Sequence changes in a minibinder against an HTH merR-type domain-containing protein

The target is an HTH merR-type domain-containing protein from Verrucomicrobiaceae.

Target sequence: MNSELPLYEPDTEATYQLDIVARLTGISSQTILRYQEQGLIRGTDLDDEAVHTLRRIEHLRQTCEANISGLKLILDLMNQVERLKSELRSQH

Starting minibinder sequence: MSLEEEIIEDSRRAMELAEKRGASEEEKDRIYMAFFVMMKMVVEGKYDPEEQKRRYREFRRRFEEL

Modelled complex:
């Protein structure tokens, strides 16, 4: 057990109720459902990755005013950066 | 204050602290998800209220050590 690291243990099959997600993120249930419908967050279930994306969306919304299309672009670019960073660490 | 409200408030303070110290996105993700796990425990009613409080307080104690 690593006592210096996060208390969170991933559960790759975990999904979260819409109400829980809305209450912790501060994003309304209606808005979260709209984000899913418009493809701003991946998948149809609210899993760990969806929660991570919602946290990033909320941060971006607080720091810049972006519509849905803008958020999609920024999130896509952030994902590309993370993917490239991962590839660089594994090869270089 | 209810346990649910306490978890929400604590989560927001923890994220504010993480931002101030320049925590990585990965670290912030891990911290955030830890509070989601605690909230899920409470909302689903997995344990009785006293056991929920005990588990959450132990989580909070360990979190503050980090």
């Amino acid at each position: 057990m690593n006592s210096e690291l996060p208390l969170y243990e991933p559960d790759t099959e975990a999904t979260y109720q819409l109400d829980i997600v809305a209450r912790l993120t501060g994003i309304s249930s209606q808005t979260i459902l709209r984000y899913q419908e418009q493809g701003l967050i991946r998948g149809t279930d609210l899993d760990d990755e969806a929660v991570h994306t919602l946290r990033r969306i909320e941060h971006l919304r607080q720091t810049c005013e972006a519509n849905i299309s803008g958020l999609k672009l920024i999130l896509d670019l952030m994902n590309q950066v993370e993917r490239l960073k991962s590839e660089l660490r594994s090869q270089h | 204050m209810s346990l649910e409200e306490e978890i929400i408030e604590d989560s927001r303070r923890a994220m504010e602290l993480a931002e101030k110290r320049g925590a990585s996105e990965e670290e912030k993700d891990r911290i955030y998800m830890a509070f989601f796990v605690m909230m899920k425990m409470v909302v689903e009613g997995k344990y009785d209220p006293e056991e929920q409080k005990r588990r959450y307080r132990e989580f909070r104690r360990r979190f503050e050590e980090l």

All structures and outcomes described here are computational predictions, not measurements.

Candidate 1 changes Asp29 to Asn in the starting design, which is the initial reference. Asp29, on binder helix 2, lies against target His52 and forms salt bridges with target Arg55 and Arg56. The candidate is predicted to bind worse. Asn29 only grazes His52 and Arg55, and new contacts from helix 3 to target Leu5 and Pro6 do not compensate. Since the two side chains are similar in size, the lost charge is the likely cause.

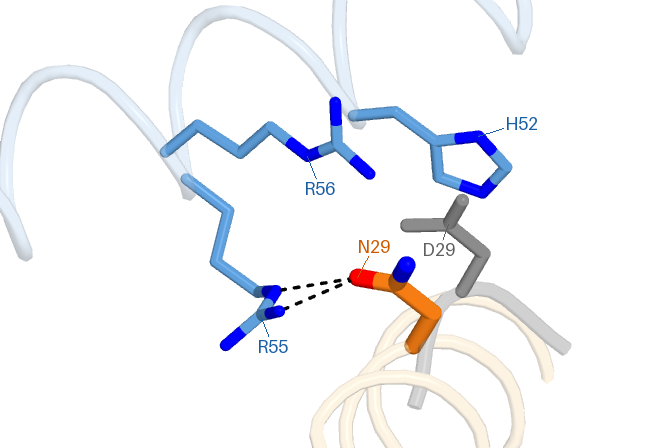
Asp29 to Asn, with the old side chain in gray, the new one in orange, and target His52, Arg55 and Arg56 in blue. Here and below, any dashes link polar atoms that lie close in one sampled model; the text counts only contacts that most of the models share.

Candidate 2 combines Val43 to Ile with Phe63 to Met. Val43 contacts target Ile20, while Phe63, on helix 3, has no steady partner. By the model, binding is much less likely, and the binder cannot be placed reliably. Isoleucine may crowd Ile20, but the two changes cannot be separated.

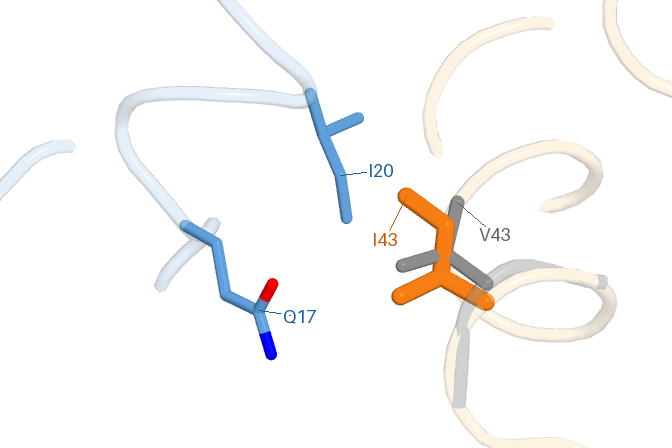
Val43 to Ile, overlaid on the reference pose, with target Gln17 and Ile20.

Candidate 3 carries Glu27 to Lys, Phe36 to Val, Val37 to Ser and Phe63 to Ile. Only Phe36 steadily engages the target, at Tyr16, Ile20, Val21, Leu24 and Val51. Predicted binding is worse, and the arrangement of the complex is uncertain. Valine is plausibly too small to cover this hydrophobic patch, although the other changes may contribute.

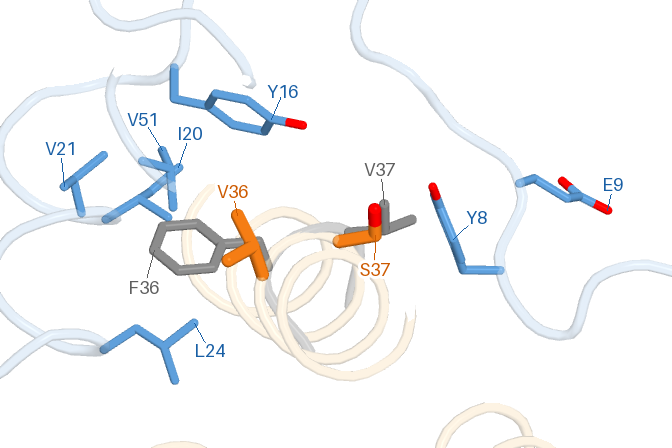
Phe36 to Val and Val37 to Ser, with target Tyr8, Tyr16, Ile20, Val21, Leu24 and Val51.

Candidate 4 changes Arg30 to Lys, at a helix 2 position without lasting target contact. It is predicted to bind about as well as the reference and is not retained. Lys30 also lacks a partner, though binder Ile31 and Phe63 now meet target Leu5. Keeping the charge at an unengaged position probably disturbs little.

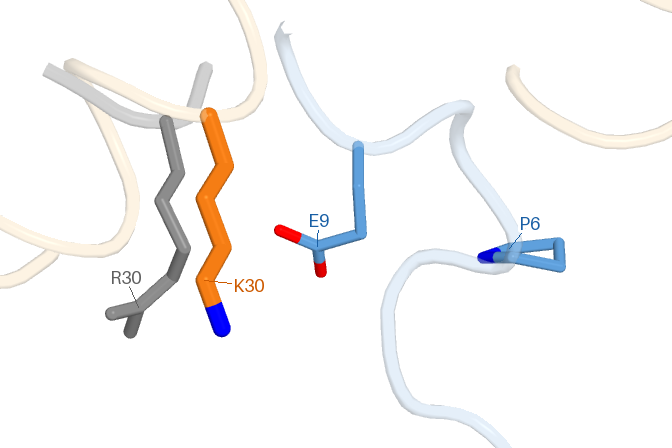
Arg30 to Lys, with target Pro6 and Glu9.

Candidate 5 carries Glu25 to Asp, Met33 to Gln, Lys40 to Tyr and Phe63 to Met. Glu25 pairs with target Arg55, Met33 sits among target Tyr16, Asp48, Val51 and His52, Lys40 lies against Tyr16, and Phe63 is unengaged. The model predicts far worse binding and gives no dependable placement. A polar amide in the partly hydrophobic Met33 site and a shorter reach toward Arg55 could both be costly.

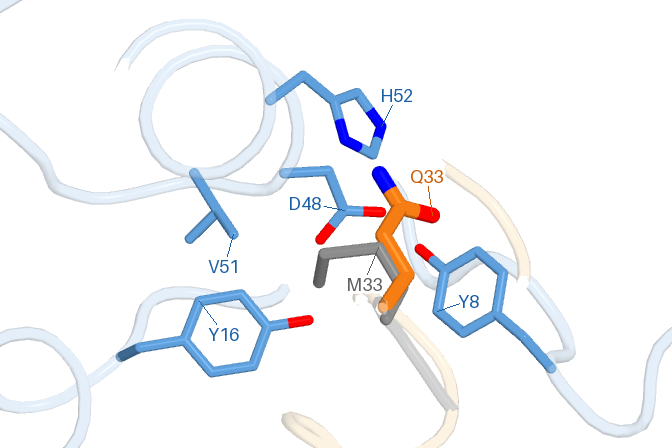
Met33 to Gln, overlaid on the reference pose, with target Tyr8, Tyr16, Asp48, Val51 and His52.

Candidate 6 introduces Glu4 to Ile, Glu19 to Asp, Tyr32 to Arg and Ala34 to Val. Glu4 forms a salt bridge with target Arg23, and Tyr32 rests against target Val51 and Arg55. Glu19 and Ala34 brush target His59 and Leu7, respectively. Binding is predicted to be much worse, with the geometry unresolved. Removing an acid near Arg23 and adding a positive charge near Arg55 may both suit this basic surface poorly.

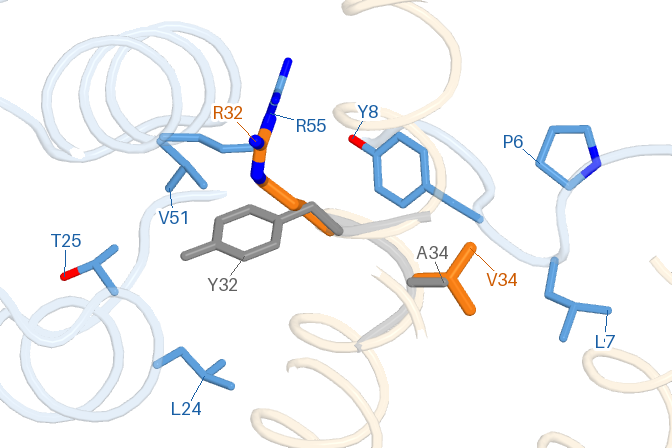
Tyr32 to Arg and Ala34 to Val, overlaid on the reference pose, with target Leu7, Leu24, Val51 and Arg55.

Candidate 7 changes only Glu19 to Lys, on helix 1, where the glutamate makes marginal contact with target His59. The model finds it far less likely to bind and cannot position it with confidence. So slight a contact does not explain the loss, though charge reversal may be unfavorable near an arginine-rich site.

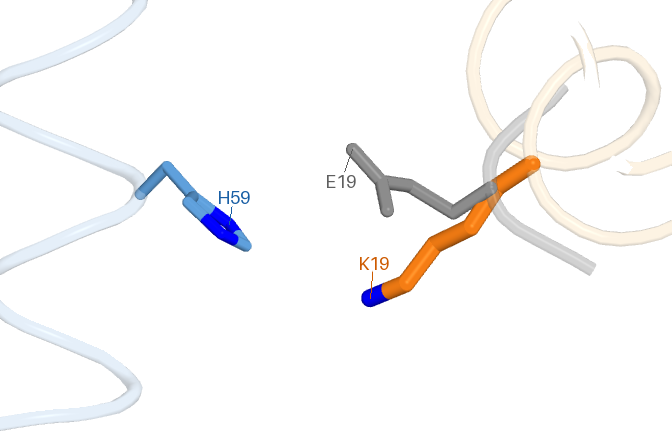
Glu19 to Lys, with target His59.

Candidate 8 changes Ile8 to Val, on helix 1, where the isoleucine leans against target Arg23. It is predicted to bind better and becomes the reference. Val8 keeps the same contact with one carbon fewer. The smaller side chain may fit more comfortably, but the contacts themselves do not account for the gain.

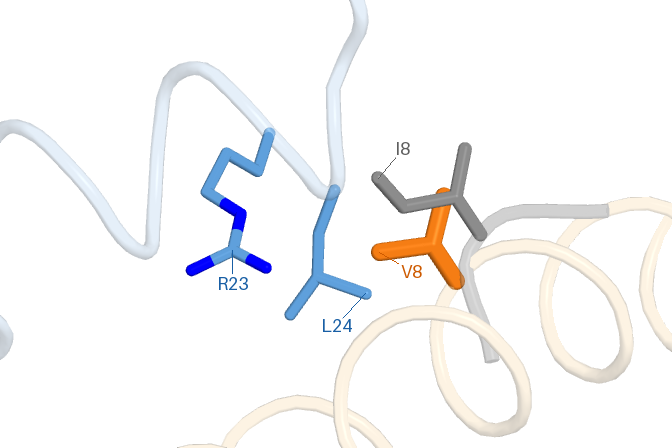
Ile8 to Val, with target Arg23 and Leu24.

Candidate 9 pairs Ile7 to Val with Asp29 to Phe. Ile7 skims target Leu24, and Asp29 engages target His52, Arg55 and Arg56. Predicted binding falls sharply, and no reliable complex emerges. Phenylalanine cannot form the salt bridges, a likely cost given candidate 1, although Val7 may add to it.

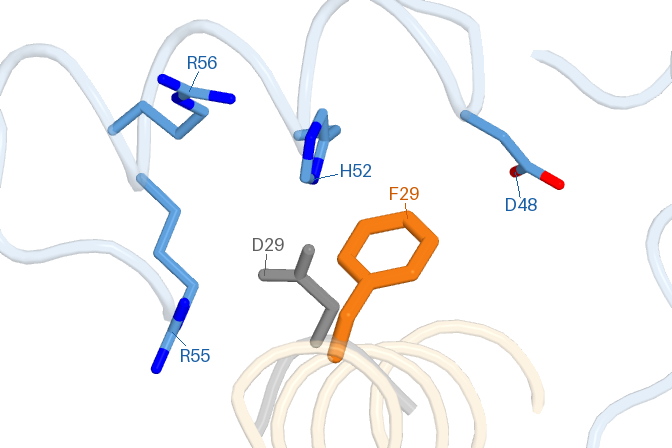
Asp29 to Phe, with target Asp48, His52, Arg55 and Arg56.

Candidate 10 changes Ser11 to Lys, on helix 1, where the serine only just reaches target Leu24. By the model, it is less likely to bind. Lys11 lies along Leu24 and hydrogen-bonds to its backbone, but binder Asp29 loses its salt bridge with target Arg56. In this sequence background, the local gain may come at the expense of the fit elsewhere.

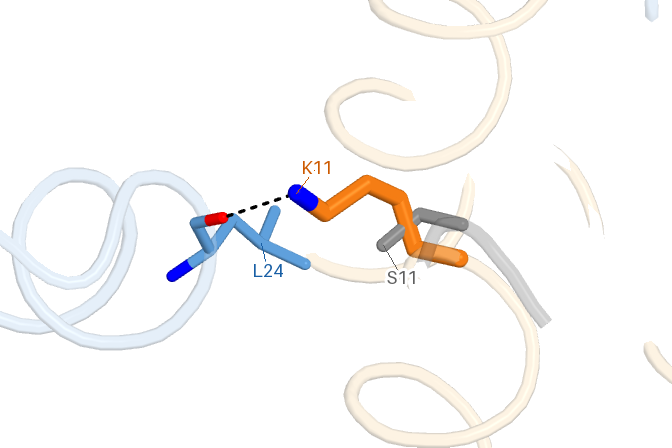
Ser11 to Lys, with target Leu24.

Candidate 11 changes Phe36 to Trp. In the reference, this helix 2 ring nestles among target Tyr16, Val21, Leu24 and Val51. The prediction is much worse binding, without a trustworthy placement. The indole is probably too bulky, which, together with the less clear-cut valine result, suggests a site sized for phenylalanine.

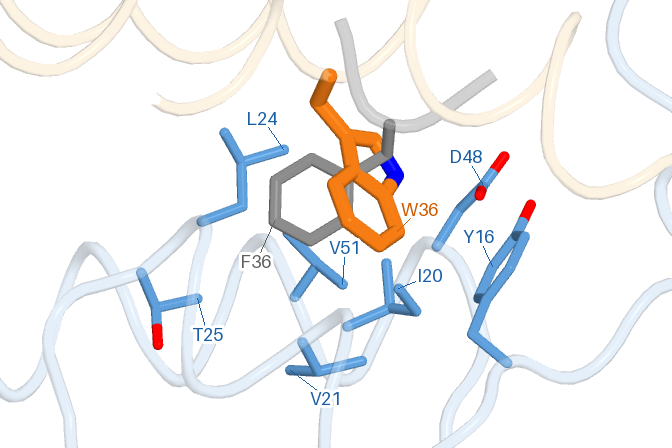
Phe36 to Trp, with target Tyr16, Ile20, Val21, Leu24 and Val51.

Candidate 12 changes Tyr32 to Gln, replacing the ring that contacts target Val51 and Arg55. It is predicted to bind far worse. Gln32 keeps Arg55 and hydrogen-bonds to the backbone of target Leu24, but leaves Val51. Binder Glu25 and Phe36 gain contacts, whereas Glu4 loses its packing against target Arg23 and Lys40 its hydrogen bond to target Thr15. Glutamine on its own may seat the binder less favorably.

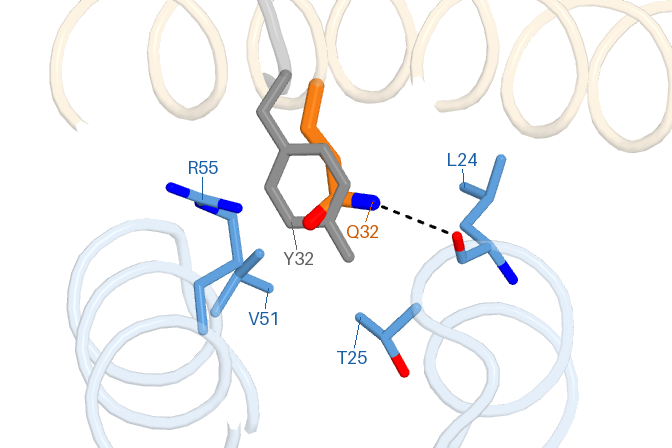
Tyr32 to Gln, with target Leu24, Thr25, Val51 and Arg55.

Candidate 13 carries Glu4 to Ile, Glu5 to Asp, Glu26 to Phe and Val37 to Ile. Glu4 pairs with target Arg23, Glu5 and Glu26 graze target Arg23 and Arg89, respectively, and Val37 contacts target Tyr8. Modelled binding is much worse. The binder shifts: Ile4 meets target Leu24, Asp5 takes over the Arg23 salt bridge, Ile37 stays with Tyr8, and Phe26 has no steady partner. Binder Val8 leaves Arg23 and Glu25 loses its salt bridge with target Arg55, which may outweigh new hydrogen bonds from binder Lys40.

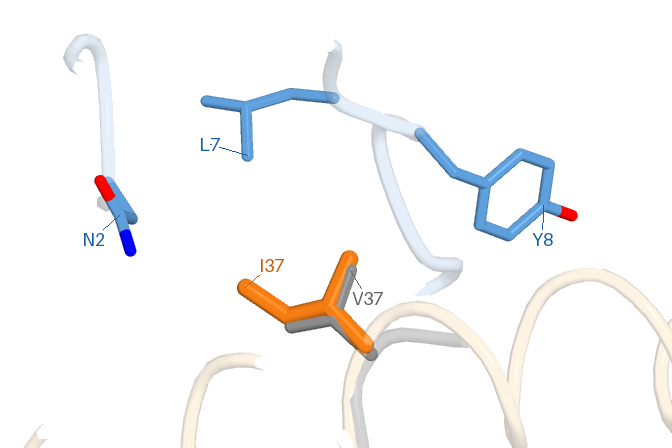
Val37 to Ile, with the reference binder overlaid on the new pose, and target Asn2, Leu7 and Tyr8.

Candidate 14 combines Ser11 to Lys with Tyr32 to Gln. Ser11 lightly contacts target Leu24, and Tyr32 lies against target Val51 and Arg55. Although each change was unfavorable alone, the pair is predicted to bind better, and both join Val8 in the reference. Lys11 again contacts Leu24 and bonds to its backbone, while Gln32 now rests on Val51. Binder Glu25 adds a backbone hydrogen bond to Arg55, and Phe36 regains target Ile20. One reading is that lysine claims the Leu24 backbone and steers glutamine toward Val51, while removing the ring makes room for lysine.

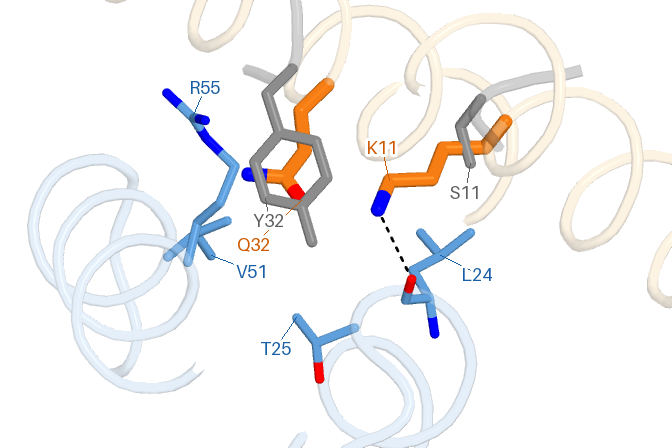
Tyr32 to Gln and Ser11 to Lys, with target Leu24, Thr25, Val51 and Arg55.

Candidate 15 carries Ala34 to Gly, Met38 to His, Met41 to Glu and Phe63 to Val. None of the old residues steadily contacts the target in the reference. The model finds binding more likely, and all four changes are carried forward. Gly34 and Val63 brush target Tyr8 and Leu7, respectively, while His38 and Glu41 remain unengaged. Binder Met33 now reaches Tyr8, and binder Arg62 contacts target Leu5 and hydrogen-bonds to its backbone. Smaller side chains may let the target's N-terminal loop settle closer, but no single change can be credited.

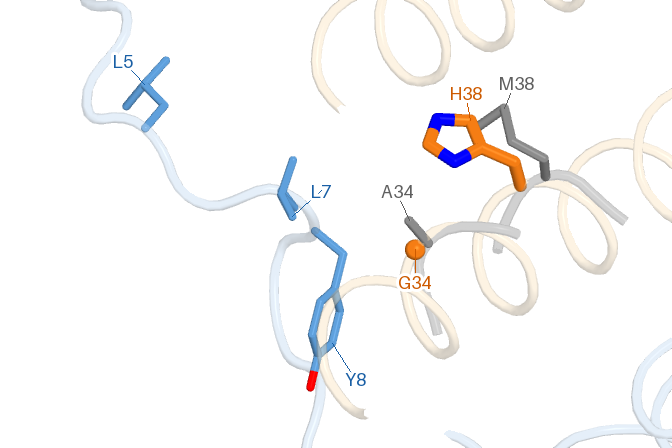
Ala34 to Gly and Met38 to His, with target Leu5, Leu7 and Tyr8.

Candidate 16 introduces Lys11 to Ile, Glu25 to Thr, Asp29 to Glu and Gly34 to Tyr. Lys11 bonds to the target Leu24 backbone, Glu25 to target Arg55, and Asp29 to target His52, Arg55 and Arg56, while Gly34 grazes target Tyr8. Predicted binding is far worse, and the placement is uncertain. Ile11 and Thr25 cannot reproduce the charged groups they replace, and the larger Glu29 and Tyr34 may fit poorly.

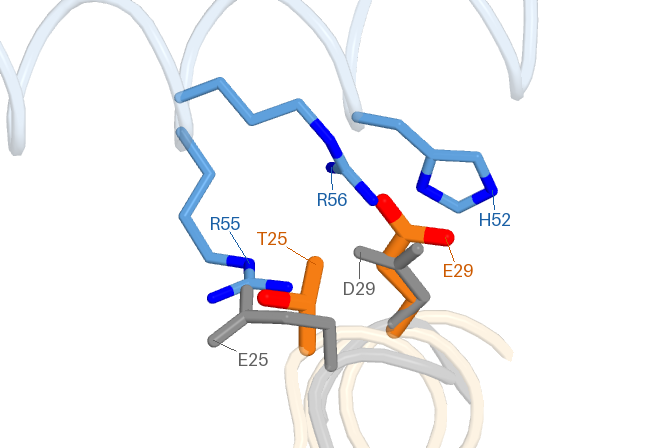
Asp29 to Glu and Glu25 to Thr, overlaid on the reference pose, with target His52, Arg55 and Arg56.

Candidate 17 pairs Asp29 to Phe with Phe59 to Arg. Asp29 holds target His52, Arg55 and Arg56, and Phe59, on helix 3, covers target Leu7. By the model, it is much less likely to bind. Phe29 retains only packing against His52, and Arg59 finds no steady partner. Binder Gln32 moves from target Val51 to Arg55, Met33 leaves His52, and Glu25 loses its backbone hydrogen bond. Losing both a charged anchor and a hydrophobic contact is the likely cause.

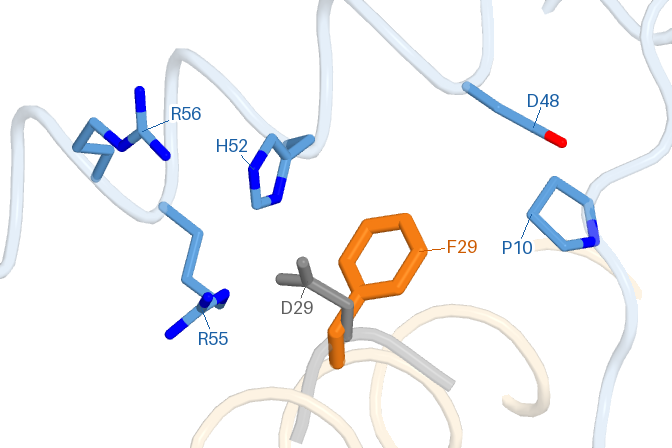
Asp29 to Phe, with target Pro10, Asp48, His52, Arg55 and Arg56.

Candidate 18 changes Asp29 to Tyr and Phe59 to Ile, again replacing the partners of the target's basic cluster and of its Leu7. It is predicted to bind far worse. Tyr29 contacts target His52 without forming salt bridges, and Ile59 scarcely reaches target Pro6. Binder Glu25, Gln32 and Met33 lose the same contacts as in candidate 17. A hydroxyl apparently cannot stand in for the carboxylate, though the change at position 59 may share the responsibility.

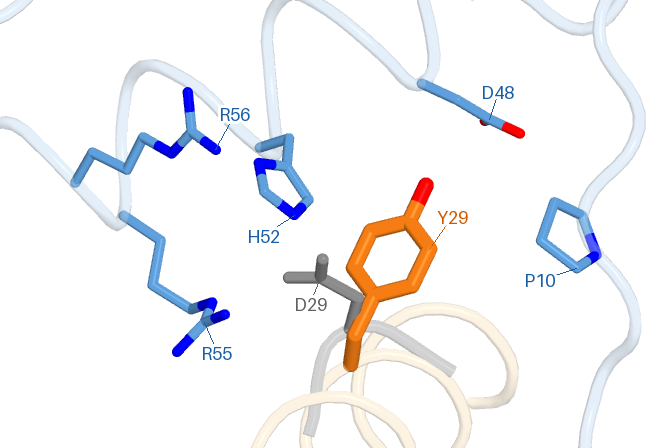
Asp29 to Tyr, with target Pro10, Asp48, His52, Arg55 and Arg56.

The best design overall is candidate 15, which carries Ile8 to Val, Ser11 to Lys, Tyr32 to Gln, Ala34 to Gly, Met38 to His, Met41 to Glu and Phe63 to Val. It is predicted to bind far better than the starting design, with a confidently modelled interface.

Final sequence: MSLEEEIVEDKRRAMELAEKRGASEEEKDRIQMGFFVHMKEVVEGKYDPEEQKRRYREFRRRVEEL

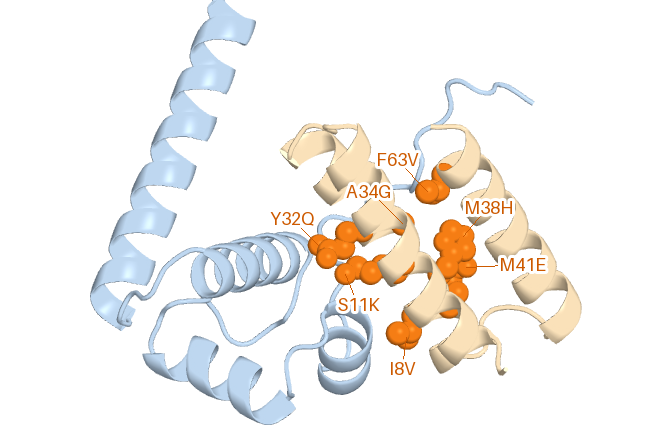
The final complex, with the target in pale blue, the binder in pale orange, and side chains that differ from the start as orange spheres.

The predictions favor a binder whose helix 2 presents a closely fitted hydrophobic center. Phe36 covers target Tyr16, Ile20, Val21, Leu24 and Val51, flanked by binder Met33, Val37, Met39 and Val43, with Lys40 bonding to the target Thr15 backbone. Around this center they favor acids facing the target's arginines: Glu4 for Arg23, Glu25 for Arg55 and, with the most direct support, Asp29 for Arg55 and Arg56. They also favor a compact Val8, Lys11 and Gln32 as a pair, and an aromatic Phe59 and hydrogen-bonding Arg62 against the target's N-terminal loop. They disfavor neutralizing Asp29, enlarging Phe36, placing lysine at position 19, and introducing Lys11 or Gln32 alone. Aromatic residues at position 29 and replacements of Met33 or Phe59 also fare poorly, although that evidence comes only from combined changes.